User: The target is a DUF397 domain-containing protein from Streptomyces.

Target sequence: MSSNSGKEILRDWQTPEGFQSSNDGSSCAAVRTYVDGSADLMSTIDPAGAVVPLTPGEWSAFKAAVKAGQYDIA

Starting minibinder: MSAEEIIKEVILEFGGDPENPELFDLQEKILKKMFAGMAKEVEKSKDPEAMKKFKKDIRKIMKDLIKIVKKQ

Predicted starting complex, target first:
């Protein structure tokens, strides 16, 4: 159960290709962000999987790592 | 090979750094929660083909999350 539920939404669920349009084998994840800087992460691959709530610090750290190239496959 | 080990292996493949435990553990937590059901099935079956599919699906989720962040 998401602990971010009820907060003011900054950006509703977004996929890599926008809204649900990329499920043709390219996207199975979505992120919802909140005004306070927190986020909810979800996947459609595992129906028993949970929505993952991130605190503002956690979401910020994940974004910073991605933008710095931490997860770029060389 | 356990489901946890498969998750860690994918994080490492993407360039995750276990010497940065705050970030590495965060990434592991995210994937463990997203794949909780499939992880249980892989642990039960121990089927090598199921493990390969599990790993492939985790790679796909990693790619999707990275794309979402880069487009914001």
């Amino acid at each position: 159960m998401s602990s971010n539920s009820g907060k003011e939404i900054l950006r509703d669920w977004q996929t890599p290709e926008g809204f649900q349009s990329s499920n043709d084998g390219s996207s199975c994840a979505a992120v919802r962000t909140y005004v306070d800087g927190s986020a909810d992460l979800m996947s459609t691959i595992d129906p028993a999987g949970a929505v993952v709530p991130l605190t503002p610090g956690e979401w910020s750290a994940f974004k910073a790592a991605v933008k710095a190239g931490q997860y770029d496959i060389a | 090979m356990s489901a946890e080990e498969i998750i860690k292996e994918v994080i490492l493949e993407f360039g995750g750094d276990p010497e940065n435990p705050e970030l590495f553990d965060l990434q592991e937590k995210i994937l463990k929660k997203m794949f909780a059901g499939m992880a249980k099935e892989v642990e039960k079956s121990k089927d090598p083909e199921a493990m390969k599919k599990f790993k492939k699906d985790i790679r796909k989720i990693m790619k999707d999350l990275i794309k979402i962040v880069k487009k914001q």

Reply: All structures and binding changes here come from a model's predictions, not from measurements.

User: Would K67L+K71N make the binder bind any differently from the starting design, our reference?

Reply: No, predicted binding is essentially the same, so the reference stays. Binder L67 rests against target P16 as the lysine does, and position 71 only grazes the target with either side chain. Neither lysine's charge appears essential.

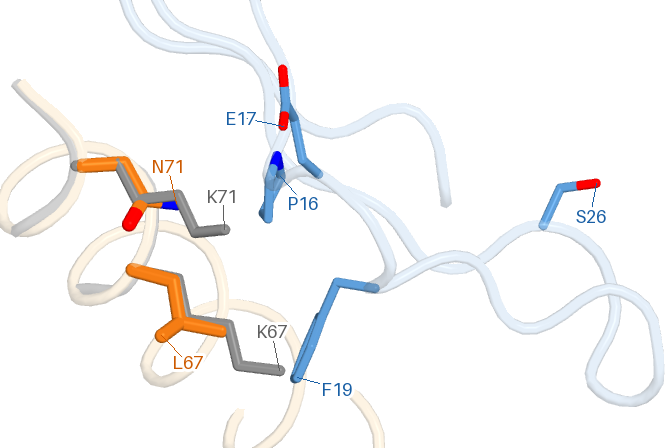
K67L+K71N near target P16 and E17, with old side chains gray, new ones orange and target residues blue. Dashes in these pictures mark polar contacts in a single prediction; the description keeps to bonds found in a majority of the models.

User: Does M34F+K67L loosen the binder's hold?

Reply: Yes, the predicted hold is far weaker. M34, in the binder's second helix, lies against target strand residues L41, M42 and S43. Phenylalanine also reaches target V52, but the binder loses backbone hydrogen bonds to target A50 and Q70. Since K67L seems tolerated in the previous mutant, the rigid ring is the likelier cause.

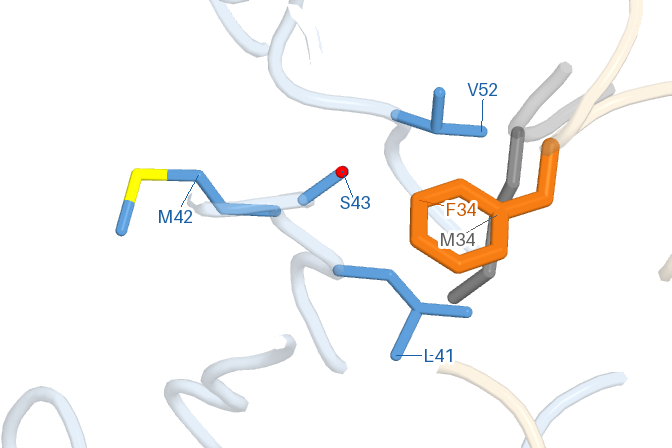
M34F by target L41, M42, S43 and V52, with the old binder laid onto the new pose.

User: I'm thinking about M34Y+K60S. Worth it?

Reply: Probably not; binding is predicted to fall. Binder Y34 hydrogen-bonds to the backbone of target M42 and S43, but binder backbone bonds to target A50 and D46 disappear. In the third helix, the short S60 gives up lysine's contacts with the target's S26–C28 loop. Either mutation could be responsible.

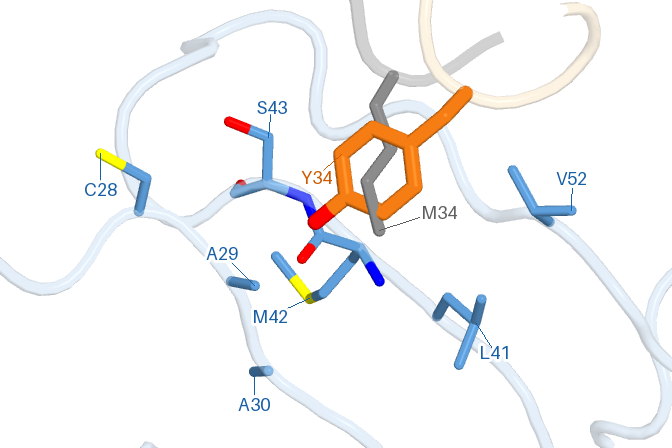
M34Y among target L41, M42, S43 and V52.

User: Pick the word for the L26I+M34W mutant's binding: stronger or weaker?

Reply: Weaker, and by a lot, in the prediction. Binder I26 keeps leucine's contact with target E58 and adds F62. W34 reaches target V52, yet the backbone bonds to target A50 and Q70 go, as does binder F14's packing on target Y71. The resemblance to the phenylalanine mutant suggests that a bulky ring here shifts the binder.

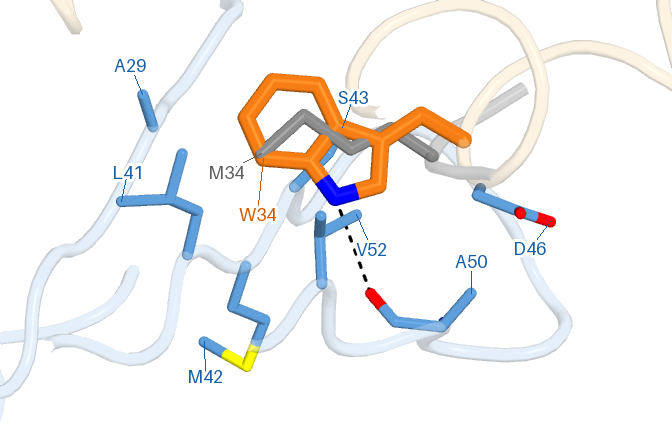
M34W beside target L41, M42, S43 and V52.

User: What consequence does K29E+Q72E have for binding?

Reply: Predicted binding becomes weaker. Binder K29 forms a salt bridge with target E58, whereas glutamate carries the same charge as that partner and makes no lasting contact. At the binder's tip, E72 loses glutamine's hydrogen bond to target Q14. Both losses are plausible contributors.

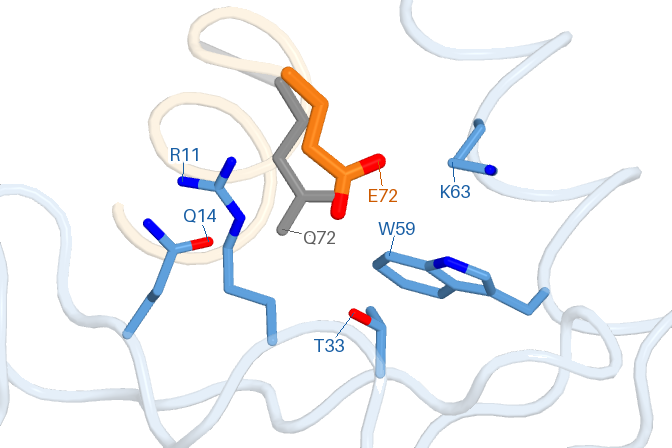
Q72E with target Q14, T33, W59 and K63.

User: Would A36E+M38L bind any differently from the reference?

Reply: No, it is expected to bind about equally, and is not kept. Binder L38 reproduces methionine's packing on target I45 and D46 and its backbone bond to D46. Binder E36 only brushes D46, losing alanine's backbone bond without evident net cost.

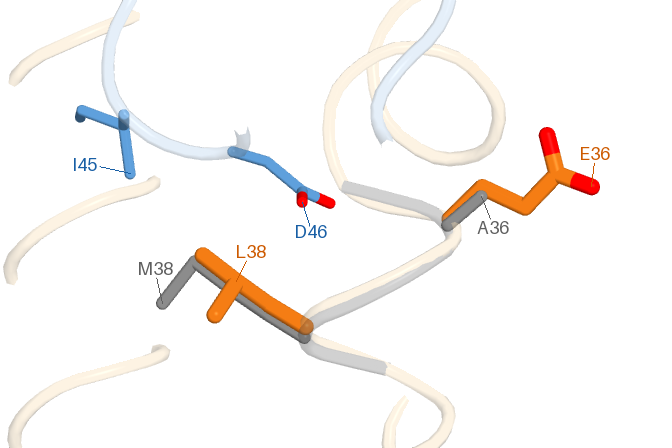
A36E+M38L next to target I45 and D46.

User: Does L23F+M34E reduce the binder's grip?

Reply: Yes, the modelled grip is reduced. Binder E34 loses methionine's packing on target L41 and M42, plausibly because a charge suits that greasy patch poorly. Binder F23 keeps target A65 but trades Q70 for A61, and nearby binder Q27 lets go of target Y71. The two mutations' effects can't be separated.

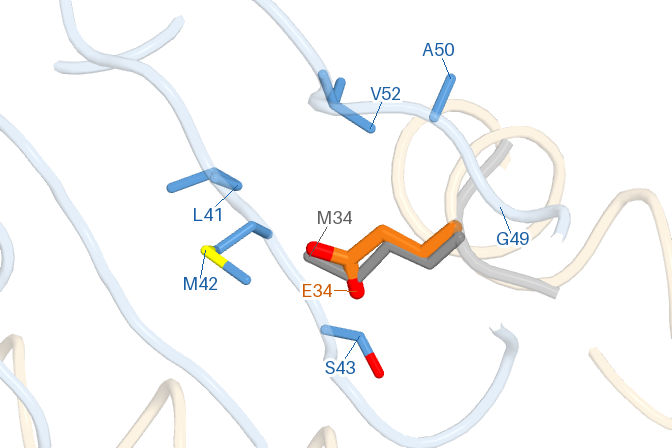
M34E near target L41, M42, S43 and V52.

User: How about K33G+I61N? Is it worthwhile?

Reply: Probably, yes. A gain in binding is predicted, and this mutant becomes the reference. Binder I61 packs on target C28, A29, S43 and I45; asparagine instead hydrogen-bonds to target S27, S43 and the backbone of A29. A small amide seems well matched to those hydroxyls and backbone groups.

Binder G33 largely gives up lysine's contacts with target A50 and V52, while binder Q27 and I30 now reach target F62, and binder M34 reaches target A29. The new hydrogen bonds are an appealing explanation, but neither mutation is tested alone.

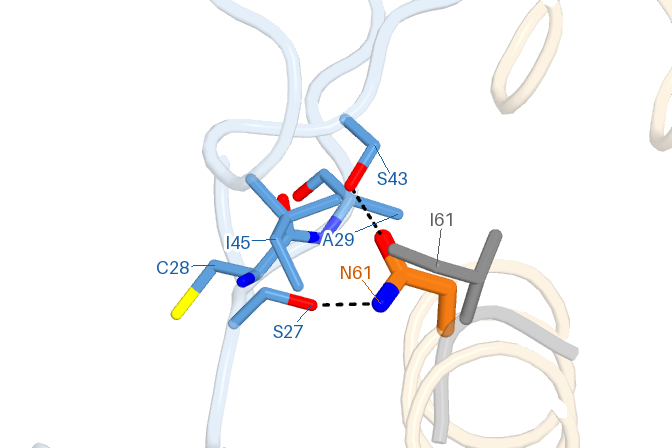
I61N amid target S27, C28, A29, S43 and I45.

User: Is binding stronger or weaker with M38L+K67L?

Reply: Stronger, by prediction, so both mutations join the reference. Binder M38 now packs only on target I45; leucine adds P47 and a backbone bond to D46, and binder E41 also settles against P47. Binder L67 simply keeps the contact with target P16. Each mutation appears earlier in a neutral pair, so the benefit may depend on their combination or on K33G+I61N.

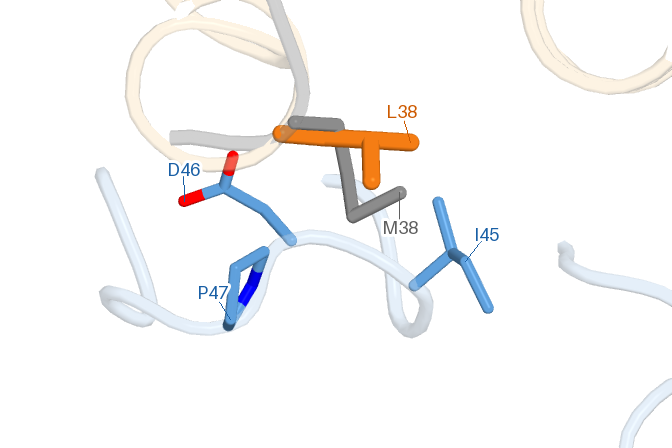
M38L against target I45, D46 and P47.

User: What does S45E+K71N do to binding?

Reply: Nothing appreciable in the prediction, and the reference stands. Binder position 45 has no stable target contact as serine or glutamate, and N71 loses only a glancing touch on target E17. Both seem peripheral to the interface.

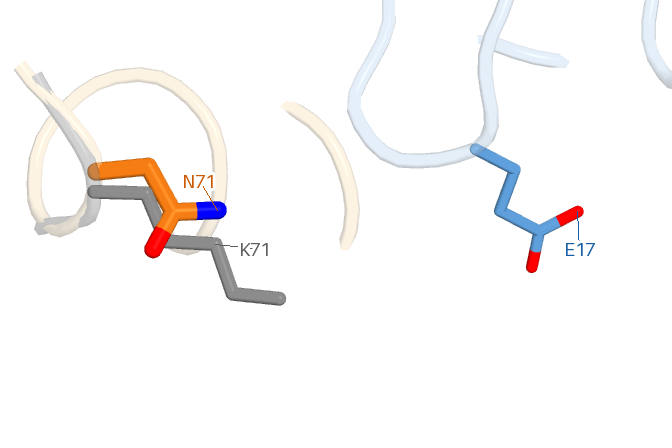
K71N near target E17.

User: Would G15N+D57N change binding relative to the reference?

Reply: Yes, it is predicted to bind more weakly. G15, in a binder loop, makes a backbone hydrogen bond to target Q70 that asparagine loses. Glycine can adopt backbone angles that are harder for other residues, which may matter here. Binder N57 turns aspartate's faint contact with target S27 into a hydrogen bond, but the pair still falls short.

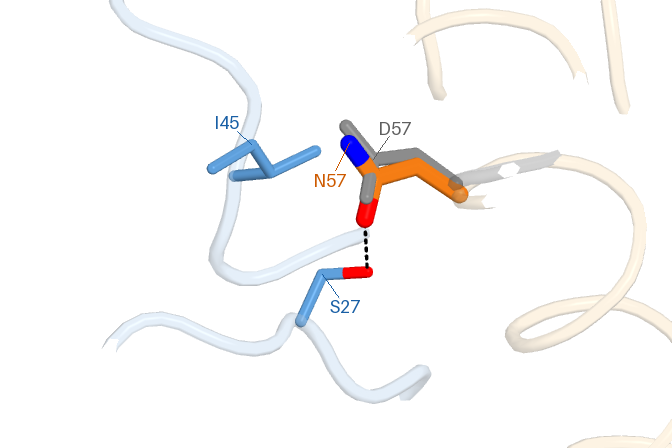
D57N beside target S27 and I45.

User: Does L26N+D64Y weaken the hold on the target?

Reply: Yes, the computed hold weakens. Binder N26 bonds to the backbone of target E58 but loses leucine's hydrophobic contact with F62. Binder Y64 still packs on target P16 and reaches C28, but drops aspartate's hydrogen bond to the backbone of A29. Each mutation sacrifices something that could matter.

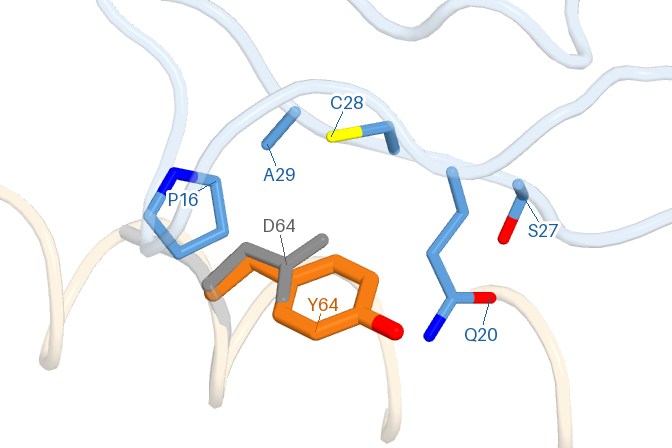
D64Y with target P16, C28 and A29.

User: I'm considering G37N+Q72Y. Worth making?

Reply: Probably not; a drop in binding is expected. Binder N37 still hydrogen-bonds to target D46, but neighbouring L38 loses its backbone bond to D46 and its packing on P47. A side chain at 37 may crowd this target loop. Binder Y72 packs on target R11 and Q14 and bonds to Q14, where glutamine hardly makes contact, yet that brings no net gain.

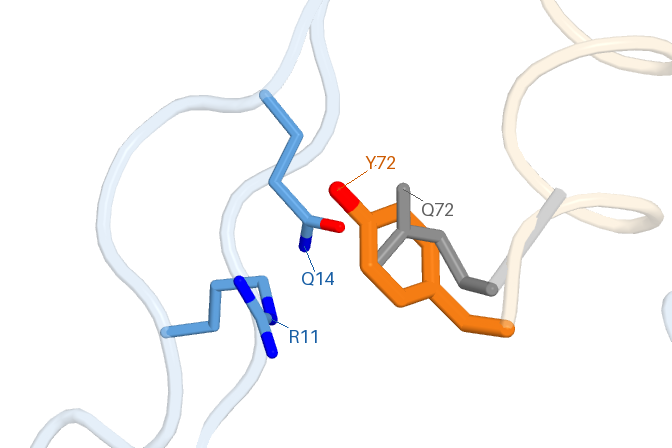
Q72Y against target R11 and Q14.

User: Stronger or weaker for K70E+K71N?

Reply: Neither; predicted binding is about equal, and the reference is unchanged. Binder E70 loses lysine's salt bridge to target D72 and most of its contact with V66, while position 71 still just skims target E17. This salt bridge looks dispensable, perhaps because water competes for it near the binder's end.

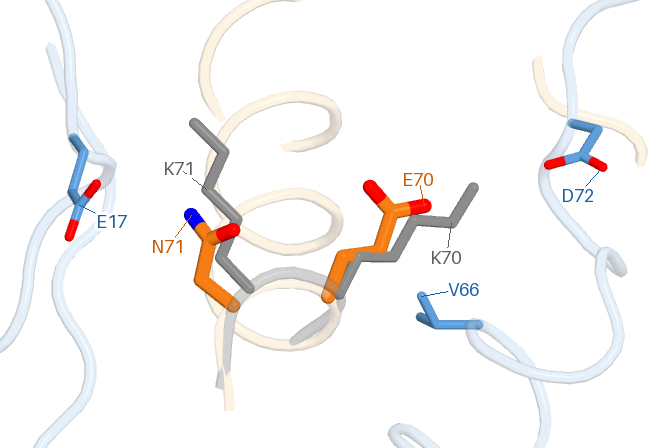
K70E+K71N near target E17, V66 and D72.

User: What effect does I66Y+Q72F have?

Reply: Predicted binding becomes much weaker. Binder Y66 adds target F62 to isoleucine's contacts with V66 and Y71, and binder F72 spreads across target R11, Q14, V31, T33 and W59. However, binder F14 leaves target Y71, G15 loses its bond to target Q70, and Q27 leaves target F62. The added bulk may lever that part of the binder away, so more local contact need not help.

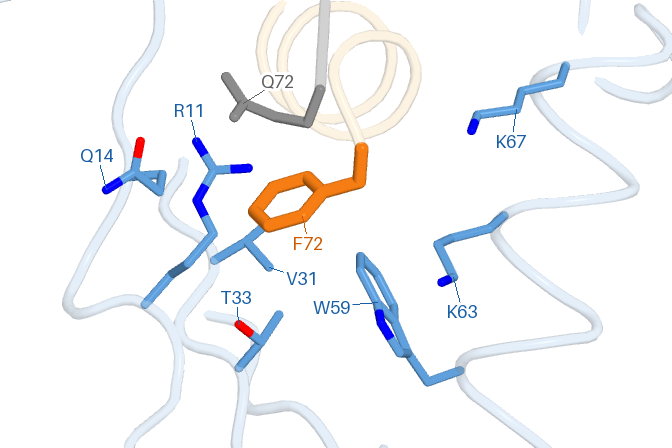
Q72F among target R11, Q14, V31, T33 and W59.

User: Would D64N+K71R bind differently from the reference?

Reply: No, essentially no differently in the model, so it is not adopted. Binder N64 preserves aspartate's packing on target P16 and A29 and the bond to A29's backbone, suggesting that shape and hydrogen bonding matter more than charge. Binder R71 adds a bond to the backbone of target P16, with no evident payoff.

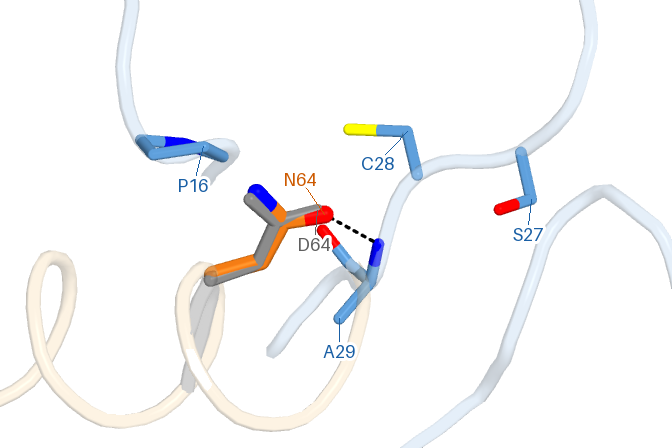
D64N by target P16 and A29.

User: Does M34Q+D64F reduce the binder's hold?

Reply: Yes, the predicted hold is greatly reduced. Binder Q34 bonds to the backbone of target M42 but abandons methionine's packing on A29, L41, S43 and V52. Binder F64 lies against target P16, S27, C28 and A29, but its ring cannot make the hydrogen bond to A29. Both mutations plausibly hurt.

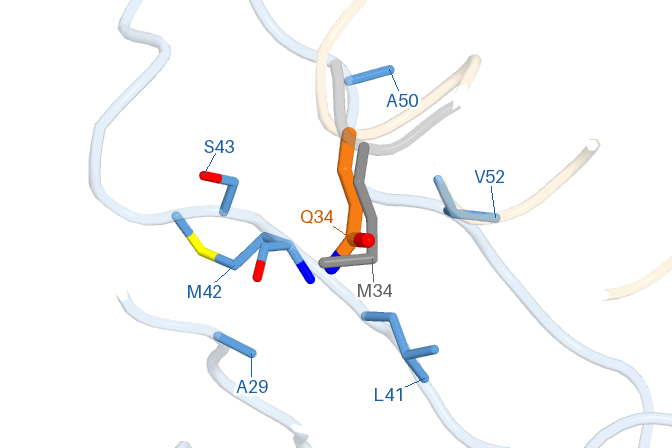
M34Q near target A29, L41, M42, S43 and V52.

User: Is G15Q+L65I worth it?

Reply: Probably not; binding is predicted to decline. Like asparagine, glutamine at binder position 15 loses the backbone bond to target Q70. Binder I65 keeps leucine's contacts with target A29, L41 and F62, although binder I30 slips off F62. The repeated loss at 15 is suggestive, but isoleucine's different branching could contribute.

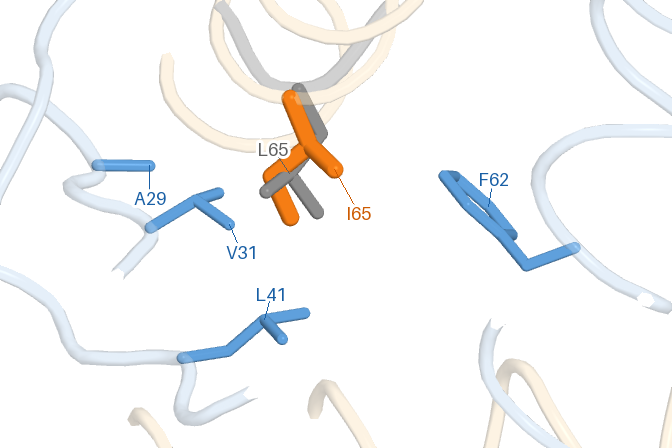
L65I against target A29, L41 and F62.

User: Which design comes out best, and what does this target want from a binder?

Reply: The best carries K33G+M38L+I61N+K67L. It is predicted to bind more strongly than the starting design, with a confidently modelled interface.

Final sequence: MSAEEIIKEVILEFGGDPENPELFDLQEKILKGMFAGLAKEVEKSKDPEAMKKFKKDIRKNMKDLILIVKKQ

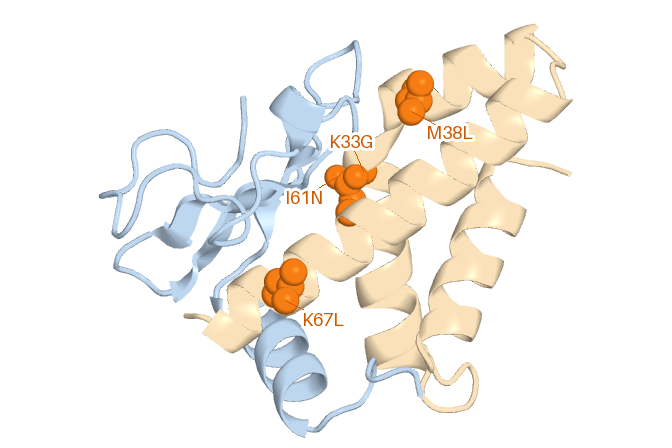
The final complex, target pale blue and binder pale orange, with side chains that differ from the start as orange spheres.

The predictions favor a hydrophobic core, with binder L26, I30, M34, L65, I66 and V69 covering target L41, L54, F62 and V66, and binder F14 against target Y71. Flexible, nonpolar methionine looks best at binder 34, since every mutant with an aromatic, acidic or amide replacement fares worse, though always alongside another mutation.

Around that core, they favor small hydrogen-bonding side chains: binder N61, paired with G33, facing target S27, S43 and A29, and aspartate or asparagine at binder 64 for the backbone of target A29. Binder L38 suits target I45 and P47, and L67 fits against target P16. Glycines at binder 15 and 37 appear worth keeping for their backbone bonds to target Q70 and D46, as does binder K29 opposite target E58. Binder positions 45, 70 and 71 look tolerant.

The predictions argue against an acid at binder 29 and against aromatic rings at 34, 64, 66 or 72, where new local contacts come with losses of existing ones.